# Nanobody mutations against a Leptospiraceae RNA-binding protein

The target is an RNA-binding protein from Leptospiraceae.

Target sequence: MSSLVAIDGFNLIYKFPETEELMYQNQLGKARAVVLEWIELYSKKKKNQTFHVFFDGKKEIASEVYQETFGKLHVYFSRERKADDLIKEFVRTQARPSDVQVVSSDKEIFFHAKKWGARPISSEEFAALILAETSPKKAEPDSEDYKDKKLGSEEMEYWKNLFRKGR

Starting nanobody, numbered sequentially along the chain: QVQLVESGGGLVQAGDSLRLSCAASGRTSSIDLMGWFRQAPGKERERVASITVRFRVTDYADSVKGRFTISRDNAKRTLYLQMNTLKPEDTAVYYCAARTEDDSVYWGQGTQVTVSS

All structures and binding effects here are computed, not measured.

## T52Y+A98G

After T52Y+A98G, predicted affinity is far lower than that of the starting design, which remains the incumbent. Binder T52, in CDR2, rests against target Q94, while A98 in CDR3 has no stable contact. The variant cannot be placed reliably. Tyrosine may be too bulky here, or glycine may loosen the base of CDR3.

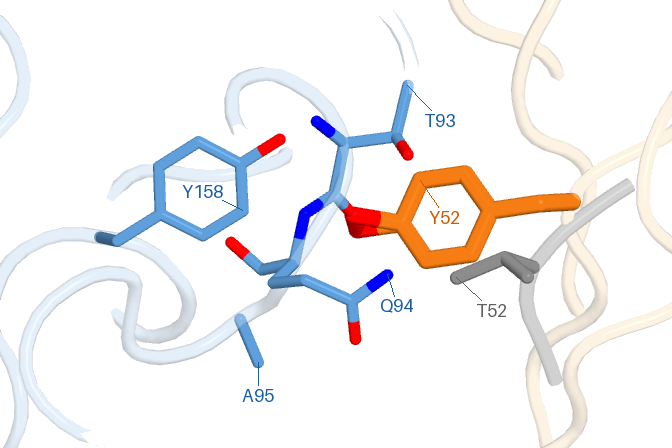
Binder T52Y near target T93, Q94 and A95, with the old side chain gray, the new one orange and target residues blue. These views use one predicted model apiece and draw its polar contacts as dashes; a bond that most other predictions lack is treated as absent in the text.

## L33R+G35L+F55Y+S104H

L33R+G35L+F55Y+S104H is a large predicted loss for binding, and no convincing complex forms. In the incumbent, CDR1 residue L33 lies against target A95, W159 and F163, and CDR2 residue F55 sits among target F54, Y76, E89 and F90. Adding a charge and a hydroxyl to these largely nonpolar contacts could be costly. Binder G35 and S104 have no regular partners.

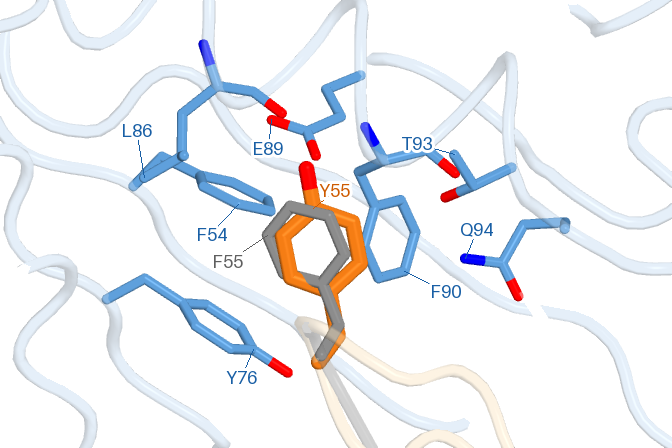
Binder F55Y, overlaid on the incumbent's pose, among target F54, Y76, E89 and F90.

## M34F+T52W+F55V

With M34F+T52W+F55V, modelled affinity decreases relative to the incumbent. The binder docks differently: W52 meets target E124, E125, A128, W159 and L162, and V55 lies on target E125 and L129. In CDR1, F34 grazes target F163, where M34 had no lasting contact. Valine probably cannot fill the aromatic site that F55 occupied, and the new surface does not appear to compensate.

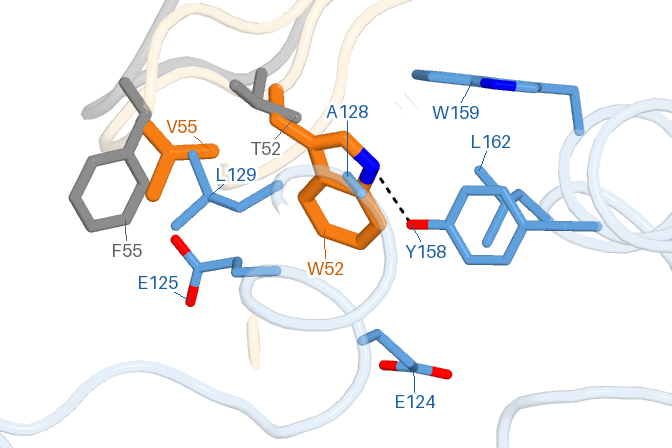
Binder F55V+T52W near target E125, L129 and W159, with the old binder overlaid on the new pose.

## D32L+F55Y+R99T+D103G

After D32L+F55Y+R99T+D103G, expected affinity is much lower, and the binding mode is unresolved. In the incumbent, D32 in CDR1 touches target T93, R99 in CDR3 hydrogen-bonds to that residue's backbone, and D103 has no steady partner. Threonine is probably too short to replace the arginine, and the aromatic contact at binder position 55 is altered too.

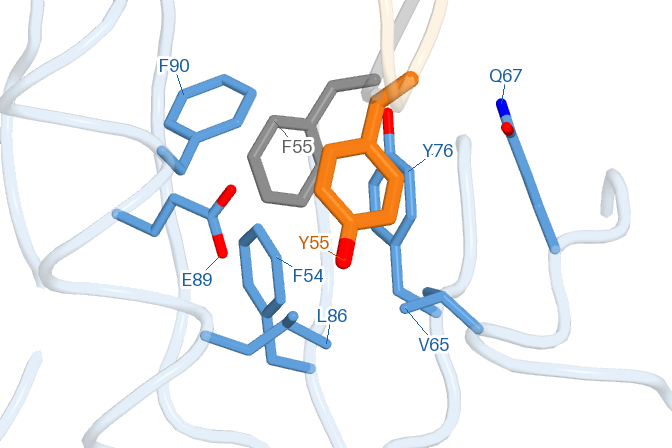
Binder F55Y, superposed on the incumbent's pose, beside target F54, Y76 and F90.

## T52S+D59N+V105Y

T52S+D59N+V105Y is a computed loss for binding. In a shifted pose, binder S52 only brushes target T93 and Q94, and Y105 in CDR3 loses the contact V105 made with target L162. Binder R99 moves its backbone hydrogen bond from target T93 to R92. In CDR2, N59 rests on target A95 but lacks the salt bridge from D59 to target R96, a plausible contributor to the loss.

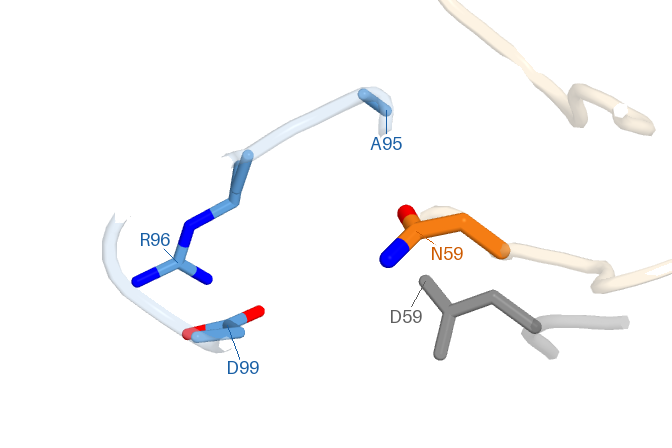
Binder D59N next to target A95 and R96.

## T52N+R54I+D103Y

With T52N+R54I+D103Y, predicted affinity roughly matches the incumbent, which is retained. In CDR2, I54 still touches target E89 but gives up the arginine's salt bridge to it and its contact with target V65. It also removes a positive charge near target R81. As the pose adjusts, binder N52 hydrogen-bonds to target T93, and Y103 to the backbone of target R92. These gains and losses may cancel.

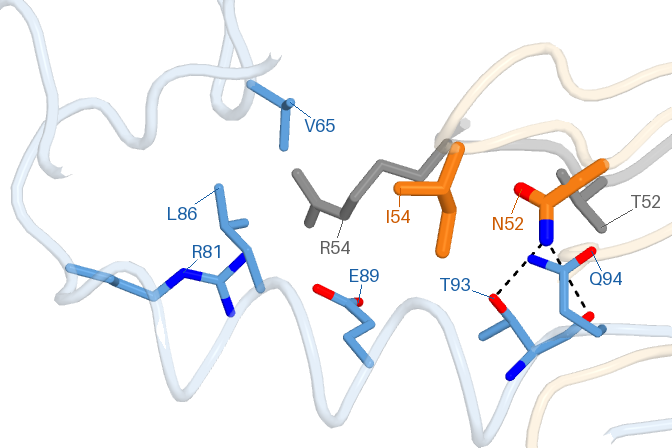
Binder R54I+T52N near target V65, R81, E89 and T93.

## D32E+R54N+V105I

After D32E+R54N+V105I, predicted affinity is higher, and this variant becomes the incumbent. Binder E32, longer than the aspartate that touched target T93, forms a salt bridge with target R92 despite lying near the negative E89. Binder N54 keeps the contact with target V65 and trades the E89 salt bridge for a hydrogen bond, with no charge to repel target R81. Both changes plausibly suit this patch of mixed charges.

Binder I105 loses the contact with target L162. The pose also shifts, bringing binder T52 onto target T93 and the R99 hydrogen bond onto the backbone of target R92.

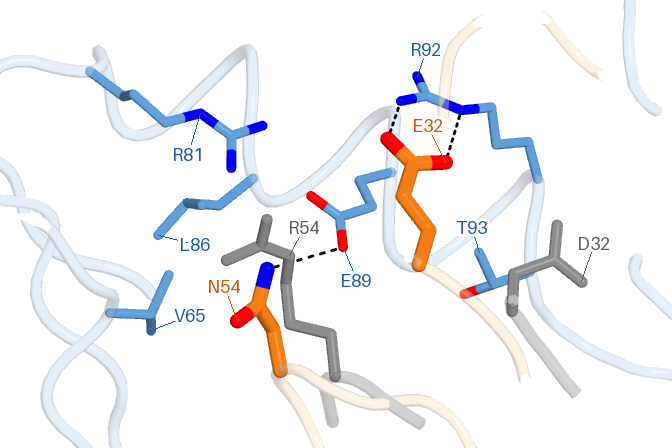
Binder R54N+D32E among target V65, R81, E89 and R92.

## T52H+F55W+D59R

T52H+F55W+D59R is a major predicted loss for binding, with no dependable pose. Arginine at binder position 59 would replace the salt bridge to target R96 with repulsion. Histidine and tryptophan also add bulk where binder T52 meets target T93 and binder F55 nestles among target F54, Y76, L86, E89 and F90.

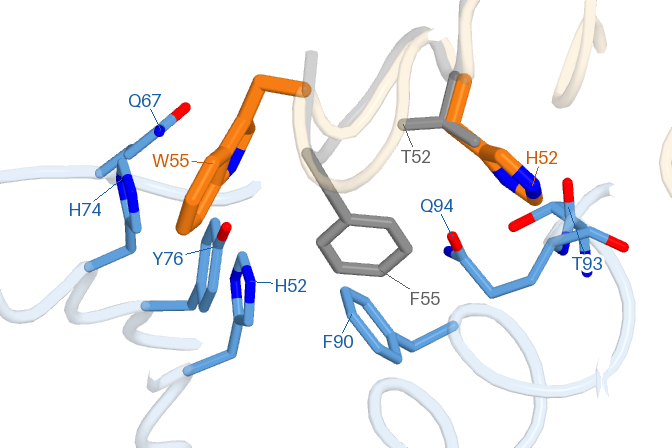
Binder F55W+T52H, overlaid on the incumbent's pose, near target Y76, F90 and T93.

## E32K+F55S+V57Q+R99D

With E32K+F55S+V57Q+R99D, modelled affinity falls far below the incumbent, and no clear docking emerges. Lysine would put a positive charge against target R92, while aspartate cannot donate the hydrogen bond that binder R99 makes to that residue's backbone. In CDR2, F55 and V57 both cover target F90, and polar replacements likely weaken that hydrophobic contact.

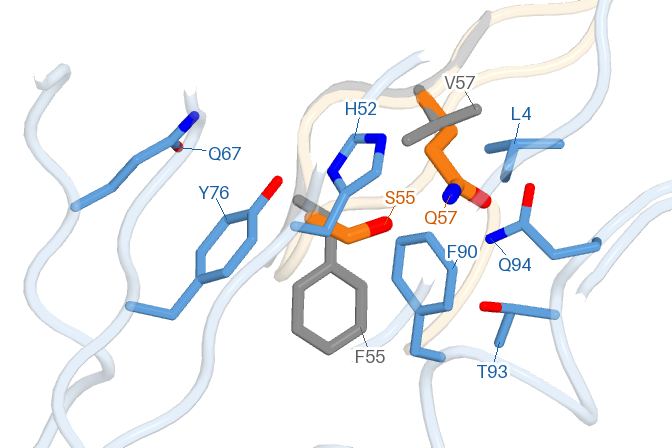
Binder F55S+V57Q, placed on the incumbent's pose, near target Y76 and F90.

## T52V+R56K+E101D

After T52V+R56K+E101D, computed affinity is far lower, and the pose is uncertain. Binder R56 in CDR2 and E101 in CDR3 only skim target Q67 and R92, respectively. Valine keeps threonine's shape beside target T93 but lacks its hydroxyl, which may matter. The contacts do not explain so large a loss from such conservative mutations.

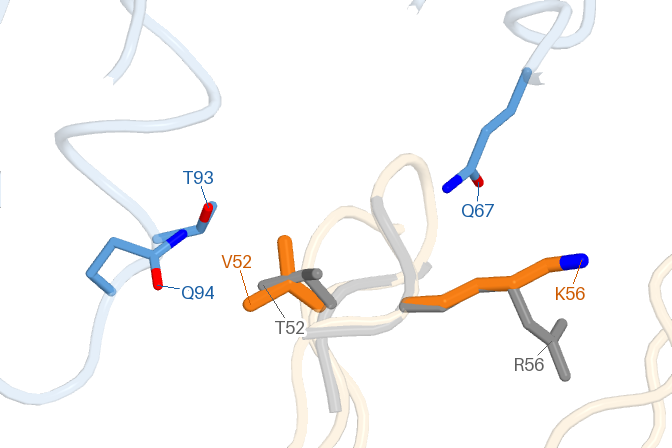
Binder T52V+R56K near target Q67, T93 and Q94.

## L33G+F55Y+R56K+R99Y

L33G+F55Y+R56K+R99Y is a steep predicted loss for binding, leaving no credible pose. Binder L33 and R56 make only marginal contacts, with target T93 and Q67. The likelier costs are a hydroxyl added in the aromatic site and removal of the arginine that bonds to the backbone of target R92, though glycine could also unsettle CDR1.

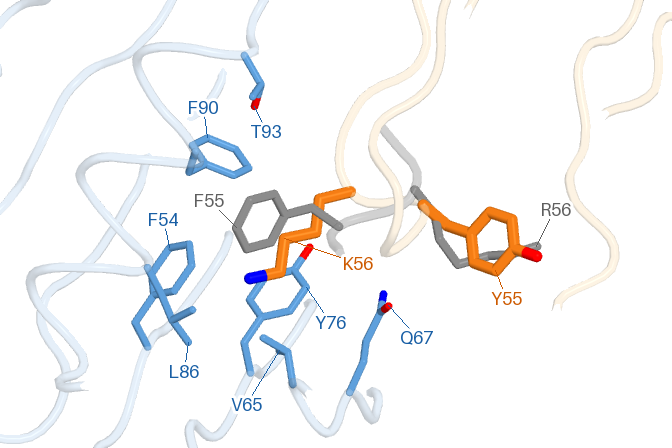
Binder F55Y+R56K, overlaid on the incumbent's pose, near target Q67, Y76 and F90.

## V57L+E101R

With V57L+E101R, expected affinity increases relative to the incumbent, and both mutations are carried forward. Binder L57 keeps valine's contact with target F90 and extends to target H52, probably covering more of the surface beside the aromatic site. Binder L33 settles onto target T93, while F55 loses target L86. Binder R101 lies near the positive target R81 and R92, so its contacts offer no explanation for the gain, although neither mutation is tested alone.

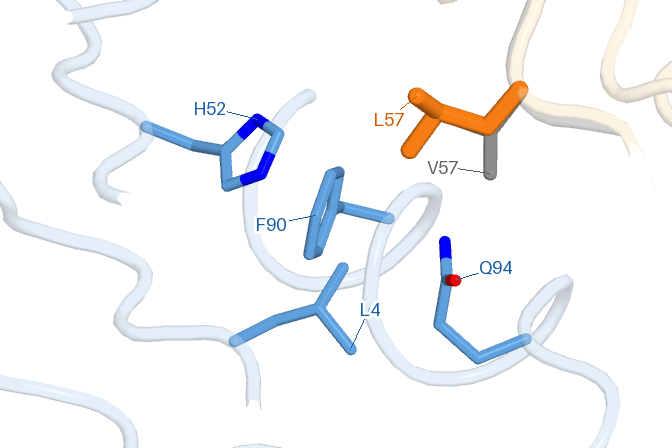
Binder V57L near target H52 and F90, with the old binder overlaid on the new pose.

## S29D+T52S+R56G+D103Q

After S29D+T52S+R56G+D103Q, predicted affinity is higher, making this the incumbent. Binder positions 29 (CDR1) and 56 have no stable contact before or after. Binder S52 touches target T93 more lightly than threonine did, and Q103 grazes target R92 and W116 where aspartate grazed W159. The benefit may be indirect, since the pose shifts and binder E32 now packs against target R92 and T93. T52S also appears in an earlier losing variant, so its own effect is unclear.

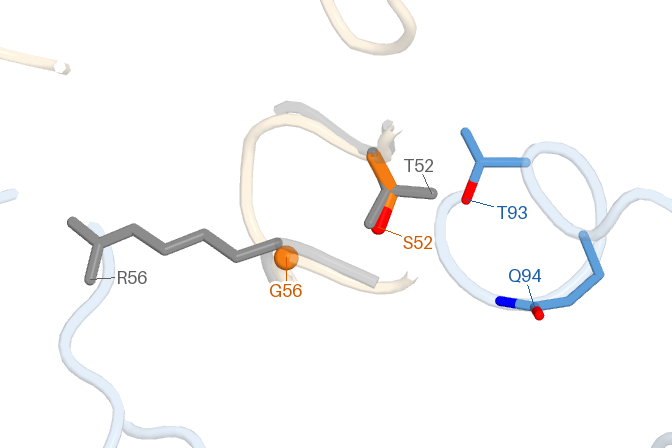
Binder T52S+R56G near target T93 and Q94.

## E32D+N54I+L57V+T58I

E32D+N54I+L57V+T58I is a large modelled loss for binding. Binder D32 loses the salt bridge to target R92 but stays near the negative E89. Binder I54 touches target V65 without a hydrogen bond to E89, and V57 exchanges target H52 for Q94. Position 58 in CDR2 remains without a partner. In the shifted pose, binder R101 gains a salt bridge to target E89, apparently too little to compensate, while framework R47 approaches the like-charged target R96.

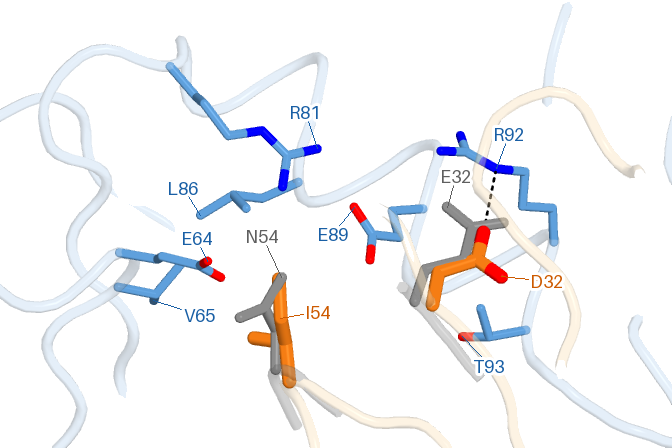
Binder E32D+N54I beside target V65, E89 and R92.

## S52E+F55W+L57K+R101Y

With S52E+F55W+L57K+R101Y, predicted affinity drops far below the incumbent, and the binder finds no reliable placement. Tyrosine removes a positive charge near target R81, but the other mutations put a larger, charged residue by target T93, an enlarged ring in the aromatic site, and lysine where leucine covers target H52 and F90. Any of these could disrupt the CDR2 fit.

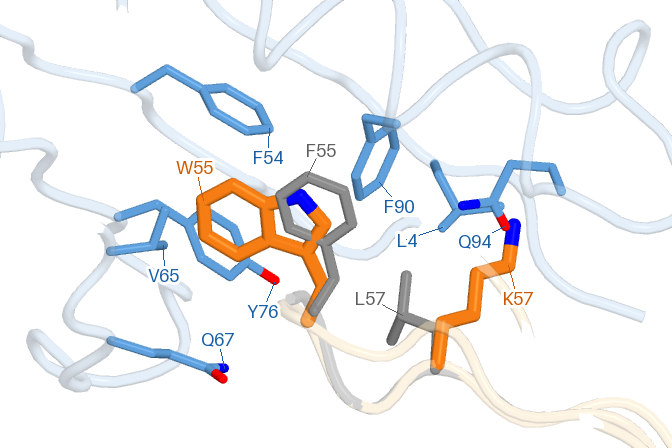
Binder F55W+L57K, superposed on the incumbent's pose, near target F54, Y76 and F90.

## F55Q+R99K

After F55Q+R99K, computed affinity is much lower, and the pose shifts. Binder Q55 still meets target Y76 and F90 but loses target F54 and E89. Binder K99 only brushes target R92, without the backbone hydrogen bond. Preserving the positive charge does not rescue the variant, though the two losses cannot be separated.

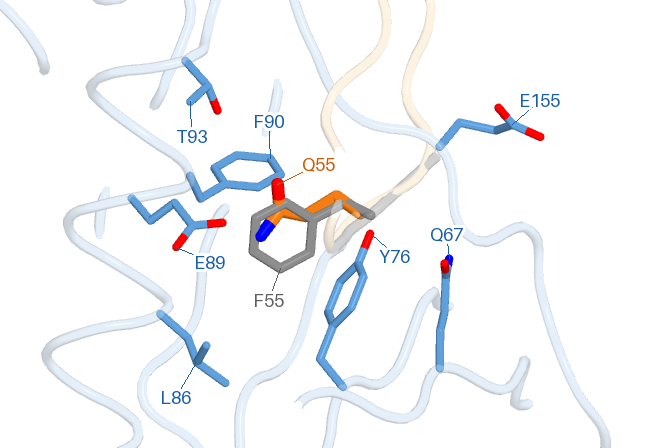
Binder F55Q near target Y76, E89 and F90, with the old binder overlaid on the new pose.

## The best design

The best design carries S29D+D32E+T52S+R54N+R56G+V57L+E101R+D103Q+V105I. Its interface is modelled with confidence, and its predicted binding is far stronger than that of the starting design.

Final sequence: QVQLVESGGGLVQAGDSLRLSCAASGRTDSIELMGWFRQAPGKERERVASISVNFGLTDYADSVKGRFTISRDNAKRTLYLQMNTLKPEDTAVYYCAARTRDQSIYWGQGTQVTVSS

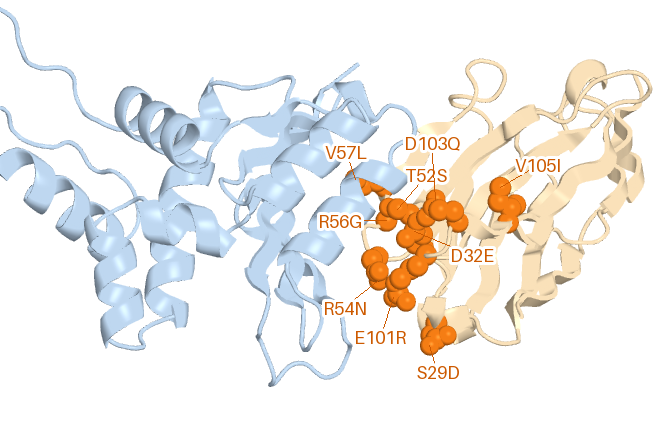
The final complex, with the target pale blue, the binder pale orange and side chains that differ from the start as orange spheres.

## What the target favors

The predictions favor a hydrophobic CDR2 core: phenylalanine at binder position 55, among target F54, Y76, E89 and F90, and leucine at 57, against target H52 and F90. Every variant that replaces binder F55 fares worse, even with tyrosine or tryptophan, though each carries other mutations too.

Around that core, they favor polar side chains matched to the target's E89 to R96 stretch. On the binder, that means glutamate at 32 to reach target R92, neutral asparagine at 54 to hydrogen-bond to target E89, aspartate at 59 to pair with target R96, and arginine at 99 to bond to the R92 backbone. Binder L33 adds packing on target T93, and position 52 appears best kept small and polar, as serine, threonine or asparagine.

The predictions argue against bulky, nonpolar or charged residues at binder position 52, polar ones at 57, positive charges at 32 or 59, and replacing R99. Because the mutations come in groups, these preferences remain inferences about individual positions.